# Minibinder design against the Clostridia Holliday junction resolvase RusA-like endonuclease

Target sequence: MVTFTIPGRPVPKQRPRTGRNGRIYTPKKSRSYEETVGWAGKQVFKNPYDGPVKLQVNVYLSAPGGDLDNYVKSIQDGLNGIAWRDDRQVTRLKAGLFVRPGVKERAEVVVQELRNEPPR

Starting binder sequence: QLKELEKLFKQEKKLYKKAVKKLEKLIKKAKDRDRRAMLVYLKASSEYINDSVKEAFAEALKTGDYETAIAEIKAAIAAQKEILKVQ

Co-folded model of the target and the binder:
Amino acid sequence: MVTFTIPGRPVPKQRPRTGRNGRIYTPKKSRSYEETVGWAGKQVFKNPYDGPVKLQVNVYLSAPGGDLDNYVKSIQDGLNGIAWRDDRQVTRLKAGLFVRPGVKERAEVVVQELRNEPPR
Amino acid sequence: QLKELEKLFKQEKKLYKKAVKKLEKLIKKAKDRDRRAMLVYLKASSEYINDSVKEAFAEALKTGDYETAIAEIKAAIAAQKEILKVQ
């Protein structure tokens, strides 16, 4: 079981946007947050889990923001290849969104492999 | 005391602004994906530290407990100085 904190105001996953020139791009804030998530994960995972995992995500905001499922998506995308190899391995999910003025904005993450025995 | 607290608060804010400015420049130059991610993480960390300092300062003004905030802001200053060592 691995527990860690992602510092800074969480950024919800945003749909790719069409720029003025008609090109498709990912908003800069979403890319930077996924990079922060990935680096935080690299500090606590030596290797991705191979089996099914439970993911728990608690999101803390000091002011109203986006939808919980989009925060979970941005964190999952940031941990792909780091905590697990494929998002399909995330078979159990628990998530909360907490909005309170003055709270230290962050995401708290727990990743737990759902089997206790190593593969043969 | 309040005067020391205000001095430390201003000092931390100055270090935070310097750290963010330095990190923004390094992020623009970064060619390696892992290095860029580390720099972006450090910038997020510097912002997070500064937010904690704002909260500690506000709490001290509310409660009159300056000693706790002074200790917290001193630790934040040390952390910002460590971030500023990034190459």
């Amino acid at each position: 079981m691995v527990t860690f904190t992602i510092p800074g105001r969480p950024v919800p996953k945003q749909r790719p946007r069409t720029g003025r020139n008609g090109r498709i791009y990912t908003p800069k804030k979403s890319r930077s947050y996924e990079e922060t998530v990935g680096w935080a994960g690299k500090q606590v995972f030596k290797n991705p889990y191979d089996g099914p995992v439970k993911l728990q995500v608690n999101v803390y905001l000091s002011a109203p923001g986006g939808d919980l499922d989009n925060y979970v998506k941005s964190i999952q995308d940031g941990l792909n290849g780091i905590a697990w190899r494929d998002d399909r391995q995330v078979t159990r999910l628990k998530a909360g969104l907490f909005v309170r003025p003055g709270v230290k904005e962050r995401a708290e993450v727990v990743v737990q492999e759902l089997r206790n025995e190593p593969p043969r | 005391q309040l005067k020391e607290l205000e001095k430390l608060f201003k000092q931390e804010k100055k270090l935070y602004k310097k750290a963010v400015k330095k990190l923004e420049k390094l992020i623009k130059k970064a060619k390696d994906r892992d290095r860029r991610a580390m720099l972006v993480y450090l910038k997020a960390s510097s912002e997070y530290i500064n937010d904690s300092v704002k909260e500690a300062f506000a709490e001290a003004l509310k409660t009159g407990d300056y000693e706790t905030a002074i200790a917290e802001i001193k630790a934040a200053i040390a952390a910002q100085k460590e971030i500023l060592k990034v190459q």

All structures and binding outcomes described here are computational predictions, and none has been checked by experiment.

Round 1. Bearing p.Asp34Tyr/p.Ser52Thr, the binder is predicted to bind far less strongly than the starting design, which remains the template, the best design so far. Both positions lie on binder helix 2, where Asp34 forms a salt bridge with target Lys42 and Ser52 grazes target Lys104. The variant cannot be placed reliably on the target, and the effects of the two mutations cannot be separated.

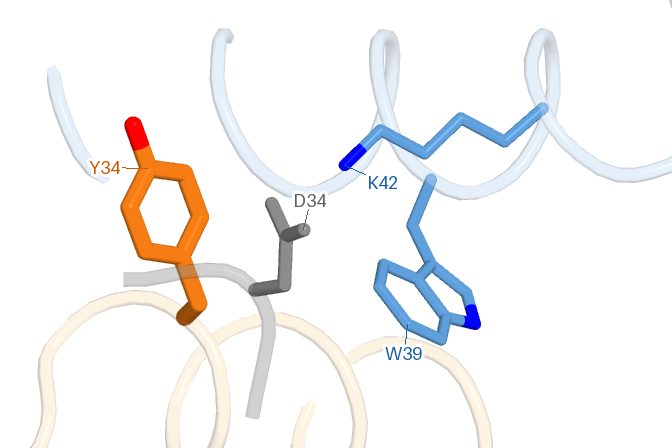
The p.Asp34Tyr site with target Trp39 and Lys42, showing the old side chain in gray, the new one in orange and target residues in blue. Throughout, dashed lines are the polar contacts of just the one model drawn; only those that persist from model to model count as bonds in the text.

Round 2. Should p.Ala37Val be adopted, the target is expected to be held far more weakly. Ala37, on binder helix 2, rests its methyl group against target Trp39, whereas the valine variant has no dependable binding mode. A side chain that branches so near the backbone may crowd this spot, and it also suits a helix less well. Ala37 stays.

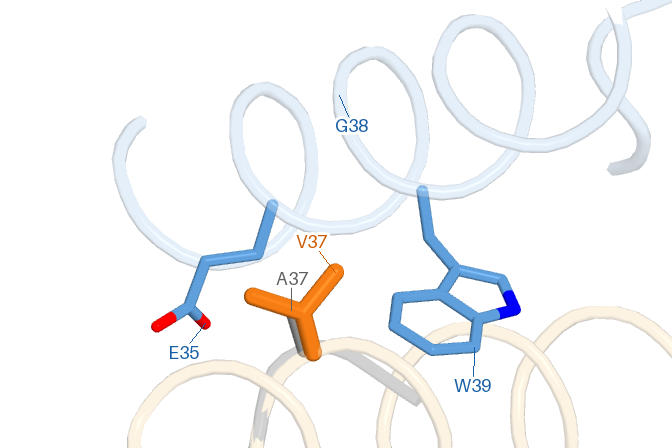
The p.Ala37Val variant laid onto the template's pose, with target Glu35, Gly38 and Trp39.

Round 3. The mutation p.Asp34Lys yields a binder predicted to grip the target far less firmly than the template. It puts a positive charge where binder Asp34 pairs with the positive target Lys42. Repulsion could contribute, although the modelled complex is too uncertain to show where the new lysine goes. The template is unchanged.

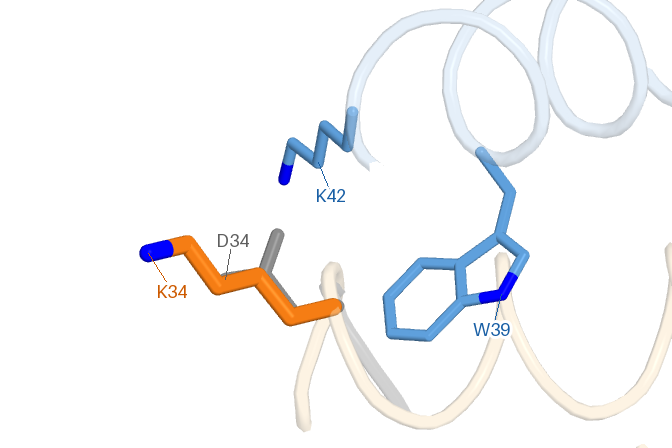
The p.Asp34Lys variant laid onto the template's pose, with target Trp39 and Lys42.

Round 4. The binder is changed by p.Arg36Asn, and what follows is a large predicted impairment of binding. Arg36, on binder helix 2, forms a salt bridge with target Glu35 while lying near the like charge of target Arg31. The short, neutral asparagine gives no trustworthy placement, suggesting that the attraction outweighs the repulsion in this template. Arg36 is kept.

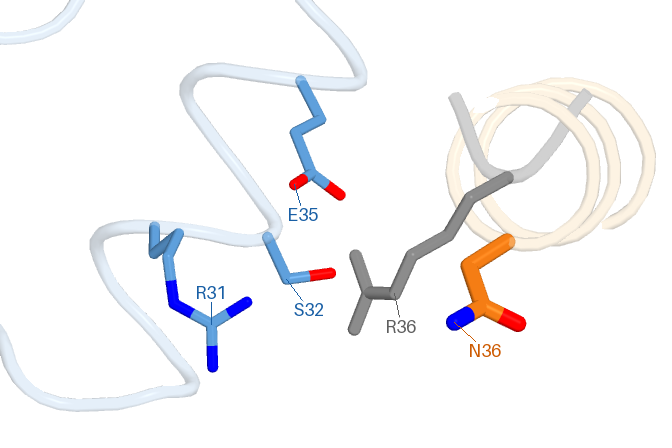
The p.Arg36Asn site with target Arg31, Ser32 and Glu35.

Round 5. With the p.Ala44His mutation, the binder is computed to bind much less strongly. Ala44, on binder helix 2, only brushes target Pro7 and Thr36, but light contact need not mean spare room. An imidazole ring may be too bulky here, though there is no reliable complex in which to confirm a clash. The mutation is dropped.

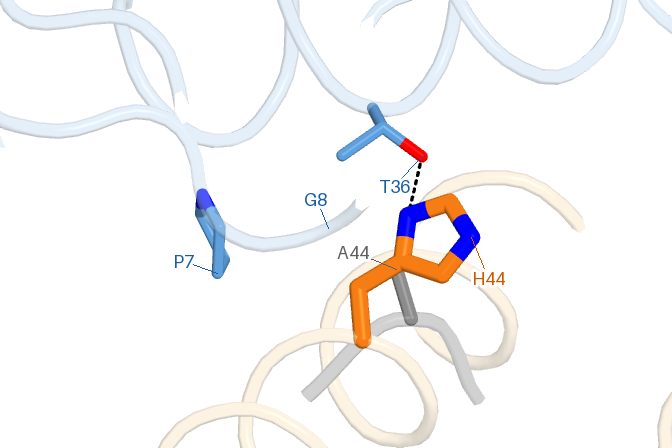
The p.Ala44His site with target Pro7, Gly8 and Thr36.

Round 6. Should p.Tyr41Arg be adopted, the predicted hold on the target will be far weaker. Tyr41, on binder helix 2, lies against target Pro7 on a strand and target Thr36, Trp39 and Ala40 on a helix. A flexible, charged arginine is probably a poor substitute for a ring on this largely nonpolar patch, and the variant's position is unresolved. Tyr41 remains.

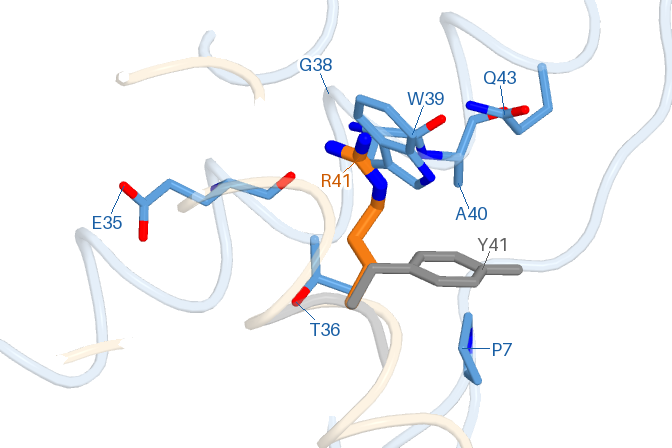
The p.Tyr41Arg variant laid onto the template's pose, with target residues including Pro7, Thr36, Trp39 and Ala40.

Round 7. Introducing p.Tyr41Phe yields a binder expected to grip less firmly than the template. Phenylalanine preserves the ring that meets target Pro7, Thr36, Trp39 and Ala40, which may be why the setback is smaller than with arginine. Even so, removing just the hydroxyl leaves the binding mode uncertain, and the template stands.

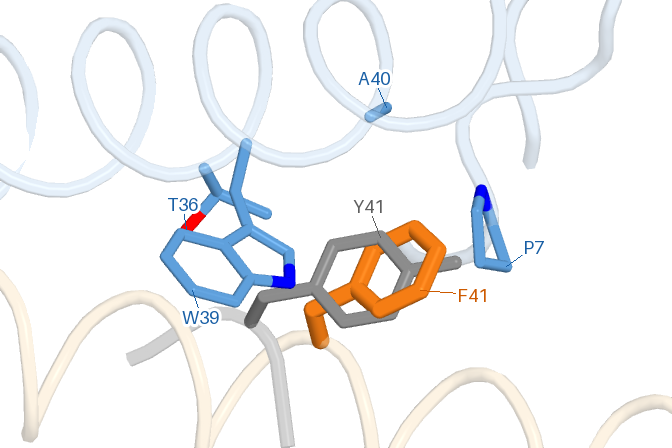
The p.Tyr41Phe site with target Pro7, Thr36, Trp39 and Ala40.

Round 8. The binder is changed by p.Asp51Gln, and predicted binding is enhanced. Asp51, on binder helix 2, holds a negative charge close to Glu105 in a target loop. Glutamine is neutral, longer and able to donate a hydrogen bond, and it both bonds to Glu105 and rests against it. Exchanging repulsion for a favorable polar contact probably explains the gain. This variant becomes the template.

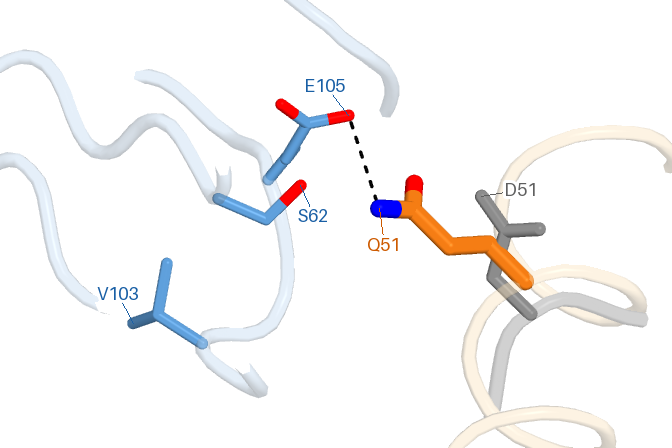
The p.Asp51Gln site with target Ser62, Val103 and Glu105.

Round 9. Bearing p.Asp34Glu, the binder is predicted to bind far less strongly than the new template. Glutamate keeps the charge with which binder Asp34 engages target Lys42, yet no credible arrangement of the complex emerges. Negative charge alone is apparently insufficient at this position, and side-chain length or shape may matter. The mutation is not carried forward.

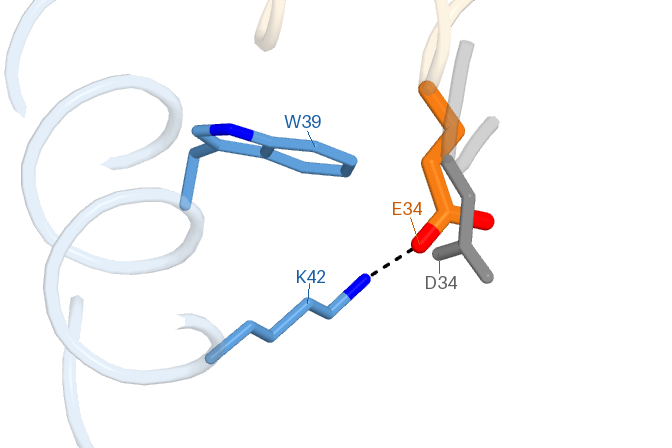
The p.Asp34Glu site with target Trp39 and Lys42.

Round 10. If p.Ala37Gly is adopted, the target is expected to be held more weakly. Binder Ala37 sits against target Trp39, while glycine only skims Trp39 and Glu35. Farther along, binder Gln51 and Glu55 lose their packing against target Glu105 and Gly102, respectively. Removing the methyl group may both reduce local contact and loosen the helix. The template keeps alanine.

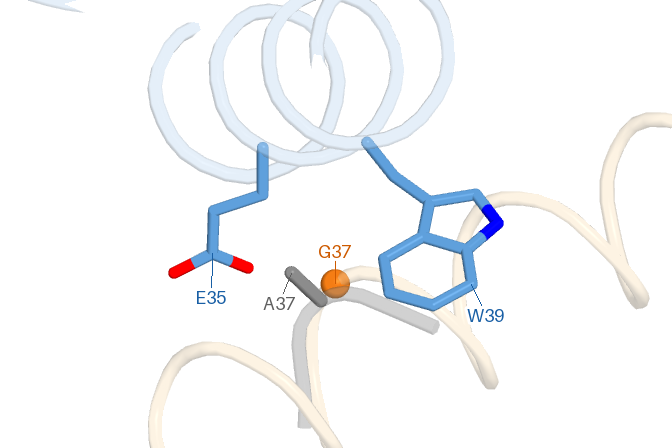
The p.Ala37Gly site with target Glu35 and Trp39.

Round 11. Repeating p.Tyr41Phe, now with Gln51 in the binder, yields a design predicted to grip less firmly than the template. This time the variant can be placed, and its ring meets the same target residues as tyrosine: Pro7, Thr36, Trp39 and Ala40. The contacts do not explain the preference for the hydroxyl. Tyr41 is again retained.

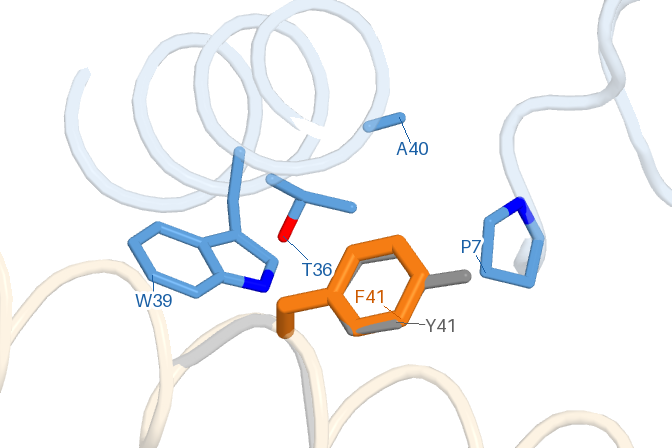
The p.Tyr41Phe mutation beside target Pro7, Thr36, Trp39 and Ala40.

Round 12. The binder is changed by p.Ser45Lys, and the computed result is stronger binding. At this position on binder helix 2, serine and lysine alike make only glancing contact with target Pro7. Elsewhere, binder Tyr48 and Gln51 stop packing against target Glu105, so the contacts offer no clear reason for the gain. Lysine's greater tendency to form helices is one possibility. Lys45 joins the template.

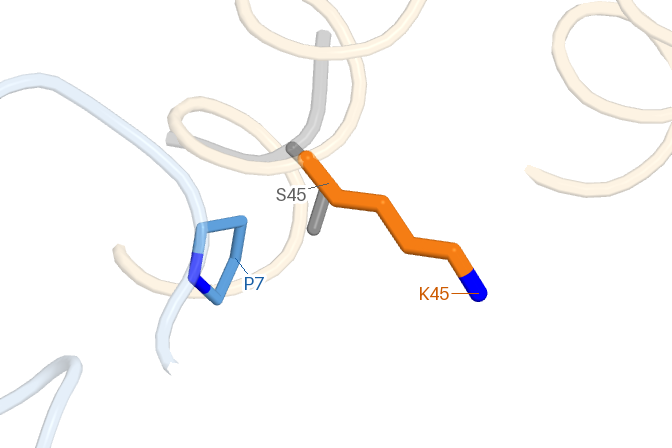
The p.Ser45Lys site with target Pro7.

Round 13. Carrying p.Tyr48Gln, the binder is modelled as binding less strongly. Tyr48, on binder helix 2, spreads across target Pro7, Lys104 and Arg106. Glutamine still meets Pro7 and Lys104 but gives up Arg106, and binder Ser52 loses its hydrogen bond to Lys104. A broad aromatic face probably covers this surface better and may help position the target lysine. The template is unchanged.

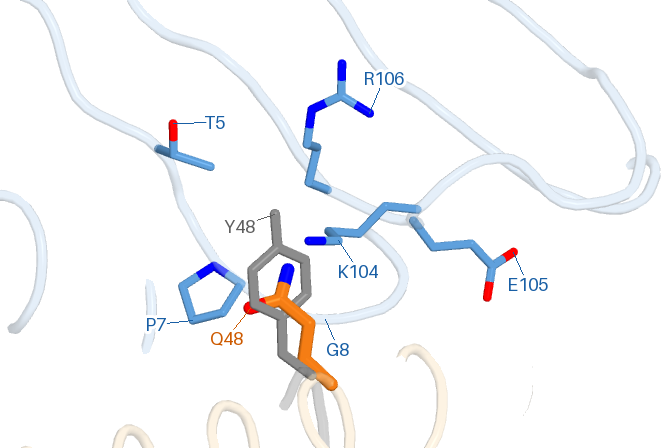
The p.Tyr48Gln site with target residues including Pro7, Lys104 and Arg106.

Round 14. Should p.Met38Val be adopted, the target is predicted to be held much more weakly. Met38, on binder helix 2, leans on target Trp39, and with valine in its place the binder has no well-defined seat. Both residues are hydrophobic, so methionine's reach and flexibility, or its better fit to a helix, may be what counts. Met38 stays.

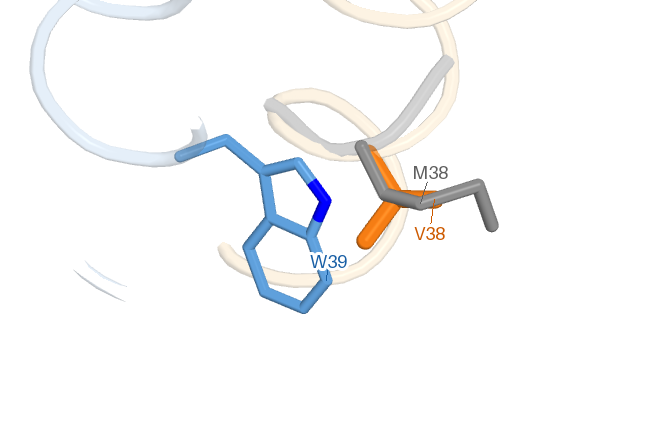
The p.Met38Val site with target Trp39.

Round 15. The pair p.Asp34Leu/p.Ala37Ser yields a binder predicted to grip more firmly than the template. Binder position 34 exchanges its salt bridge with target Lys42 for nonpolar contact with target Trp39. Binder Ser37 maintains the packing against target Glu35 that alanine has in this template and adds a hydrogen bond to Trp39. Meanwhile, binder Arg33 takes over from Arg36 in packing and forming a salt bridge with Glu35, and it lies against target Arg31 despite their like charges. A better fit around Trp39 plausibly drives the gain, though neither mutation can be credited alone. Both enter the template, so the Lys42 salt bridge is dispensable in this setting.

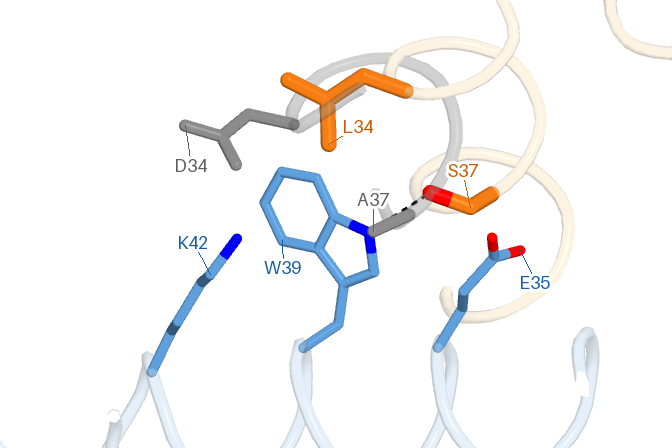
The p.Asp34Leu/p.Ala37Ser sites with target Glu35, Trp39 and Lys42.

Round 16. The binder is changed by p.Tyr48Phe/p.Gln80Leu, and a predicted enhancement of binding follows. Binder Phe48 covers target Thr5, Pro7, Lys104 and Arg106, just as tyrosine does in the template. Position 80, on binder helix 3, makes no consistent target contact with either side chain. The contacts therefore leave the gain unexplained. It could come from a less polar ring, an effect of leucine on the binder's fold, or both. The two mutations are carried forward.

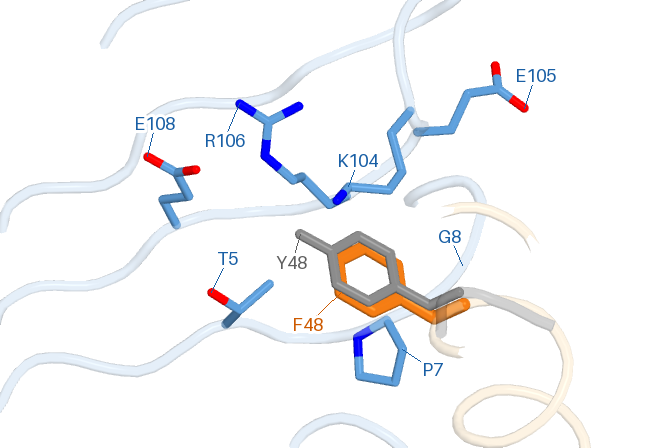
The p.Tyr48Phe site with target residues including Thr5, Pro7, Lys104 and Arg106.

Round 17. Bearing p.Ser52Tyr, the binder is expected to bind far less strongly. Binder Ser52 forms a hydrogen bond with target Lys104, while the tyrosine variant cannot be positioned with any certainty. Tyrosine also has a hydroxyl, but carries it beyond a large ring that probably does not fit beside the target loop. Ser52 is kept.

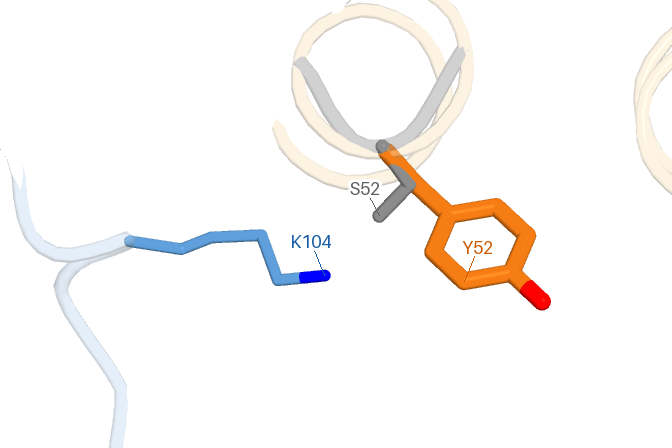
The p.Ser52Tyr variant laid onto the template's pose, with target Lys104.

Round 18. Should p.Tyr41Ile be adopted, the computed hold on the target will be far weaker. Binder Tyr41 now contacts target Pro7, Trp39, Ala40 and Gln43, and isoleucine gives no convincing complex. Taken with the arginine and phenylalanine results, this suggests that the site needs tyrosine's flat ring and full length, beyond simple hydrophobicity. The template stands.

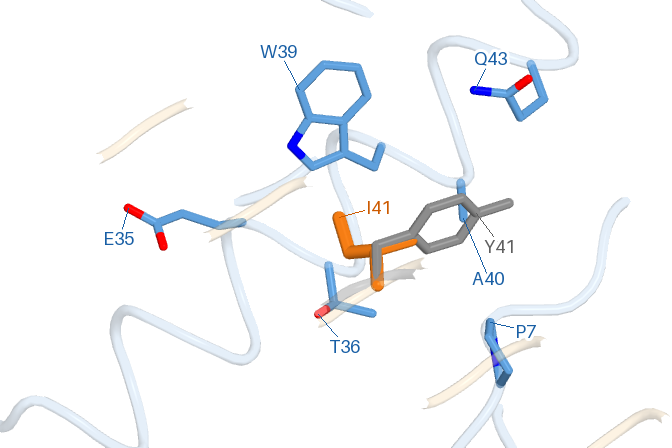
The p.Tyr41Ile variant laid onto the template's pose, with target residues including Pro7, Trp39, Ala40 and Gln43.

The best design overall is the template from round 16, which differs from the start by p.Asp34Leu/p.Ala37Ser/p.Ser45Lys/p.Tyr48Phe/p.Asp51Gln/p.Gln80Leu. Its predicted binding is far better than that of the starting design, and its interface is modelled with confidence.

Final binder sequence: QLKELEKLFKQEKKLYKKAVKKLEKLIKKAKDRLRRSMLVYLKAKSEFINQSVKEAFAEALKTGDYETAIAEIKAAIAALKEILKVQ

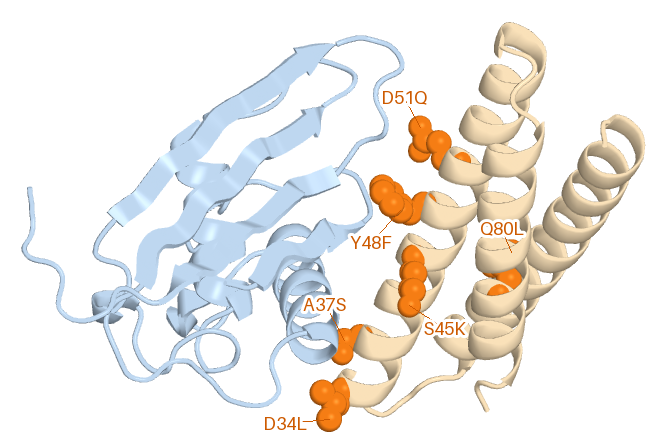
The whole final complex, with the target in pale blue, the binder in pale orange and side chains that differ from the start as orange spheres.

The predictions favor a binder whose helix 2 spans the target from the helix bearing Trp39 to the loop bearing Lys104. Around target Trp39, they favor nonpolar contact from binder Leu34 and Met38 and a small hydrogen-bonding residue, Ser37, with Leu34 and Ser37 supported only as a pair. A nearby binder arginine, Arg33 in the final design, complements target Glu35. In the middle, binder position 41 does best as tyrosine, and position 44 as a small alanine against target Pro7.

Toward the target loop, the predictions favor an aromatic ring at binder position 48, neutral glutamine over aspartate at 51, and a compact Ser52 that bonds to target Lys104, alongside a salt bridge to that lysine from binder Glu55. Binder Lys45 helps without a clear contact to account for it, while the separate contribution of Leu80 is unknown.

The binder changes to avoid, on these predictions, are valine at 37 or 38, glycine at 37, lysine or glutamate at 34, asparagine at 36, bulky rings at 44 or 52, loss of the ring at 48, and any of the tested replacements for Tyr41, even phenylalanine.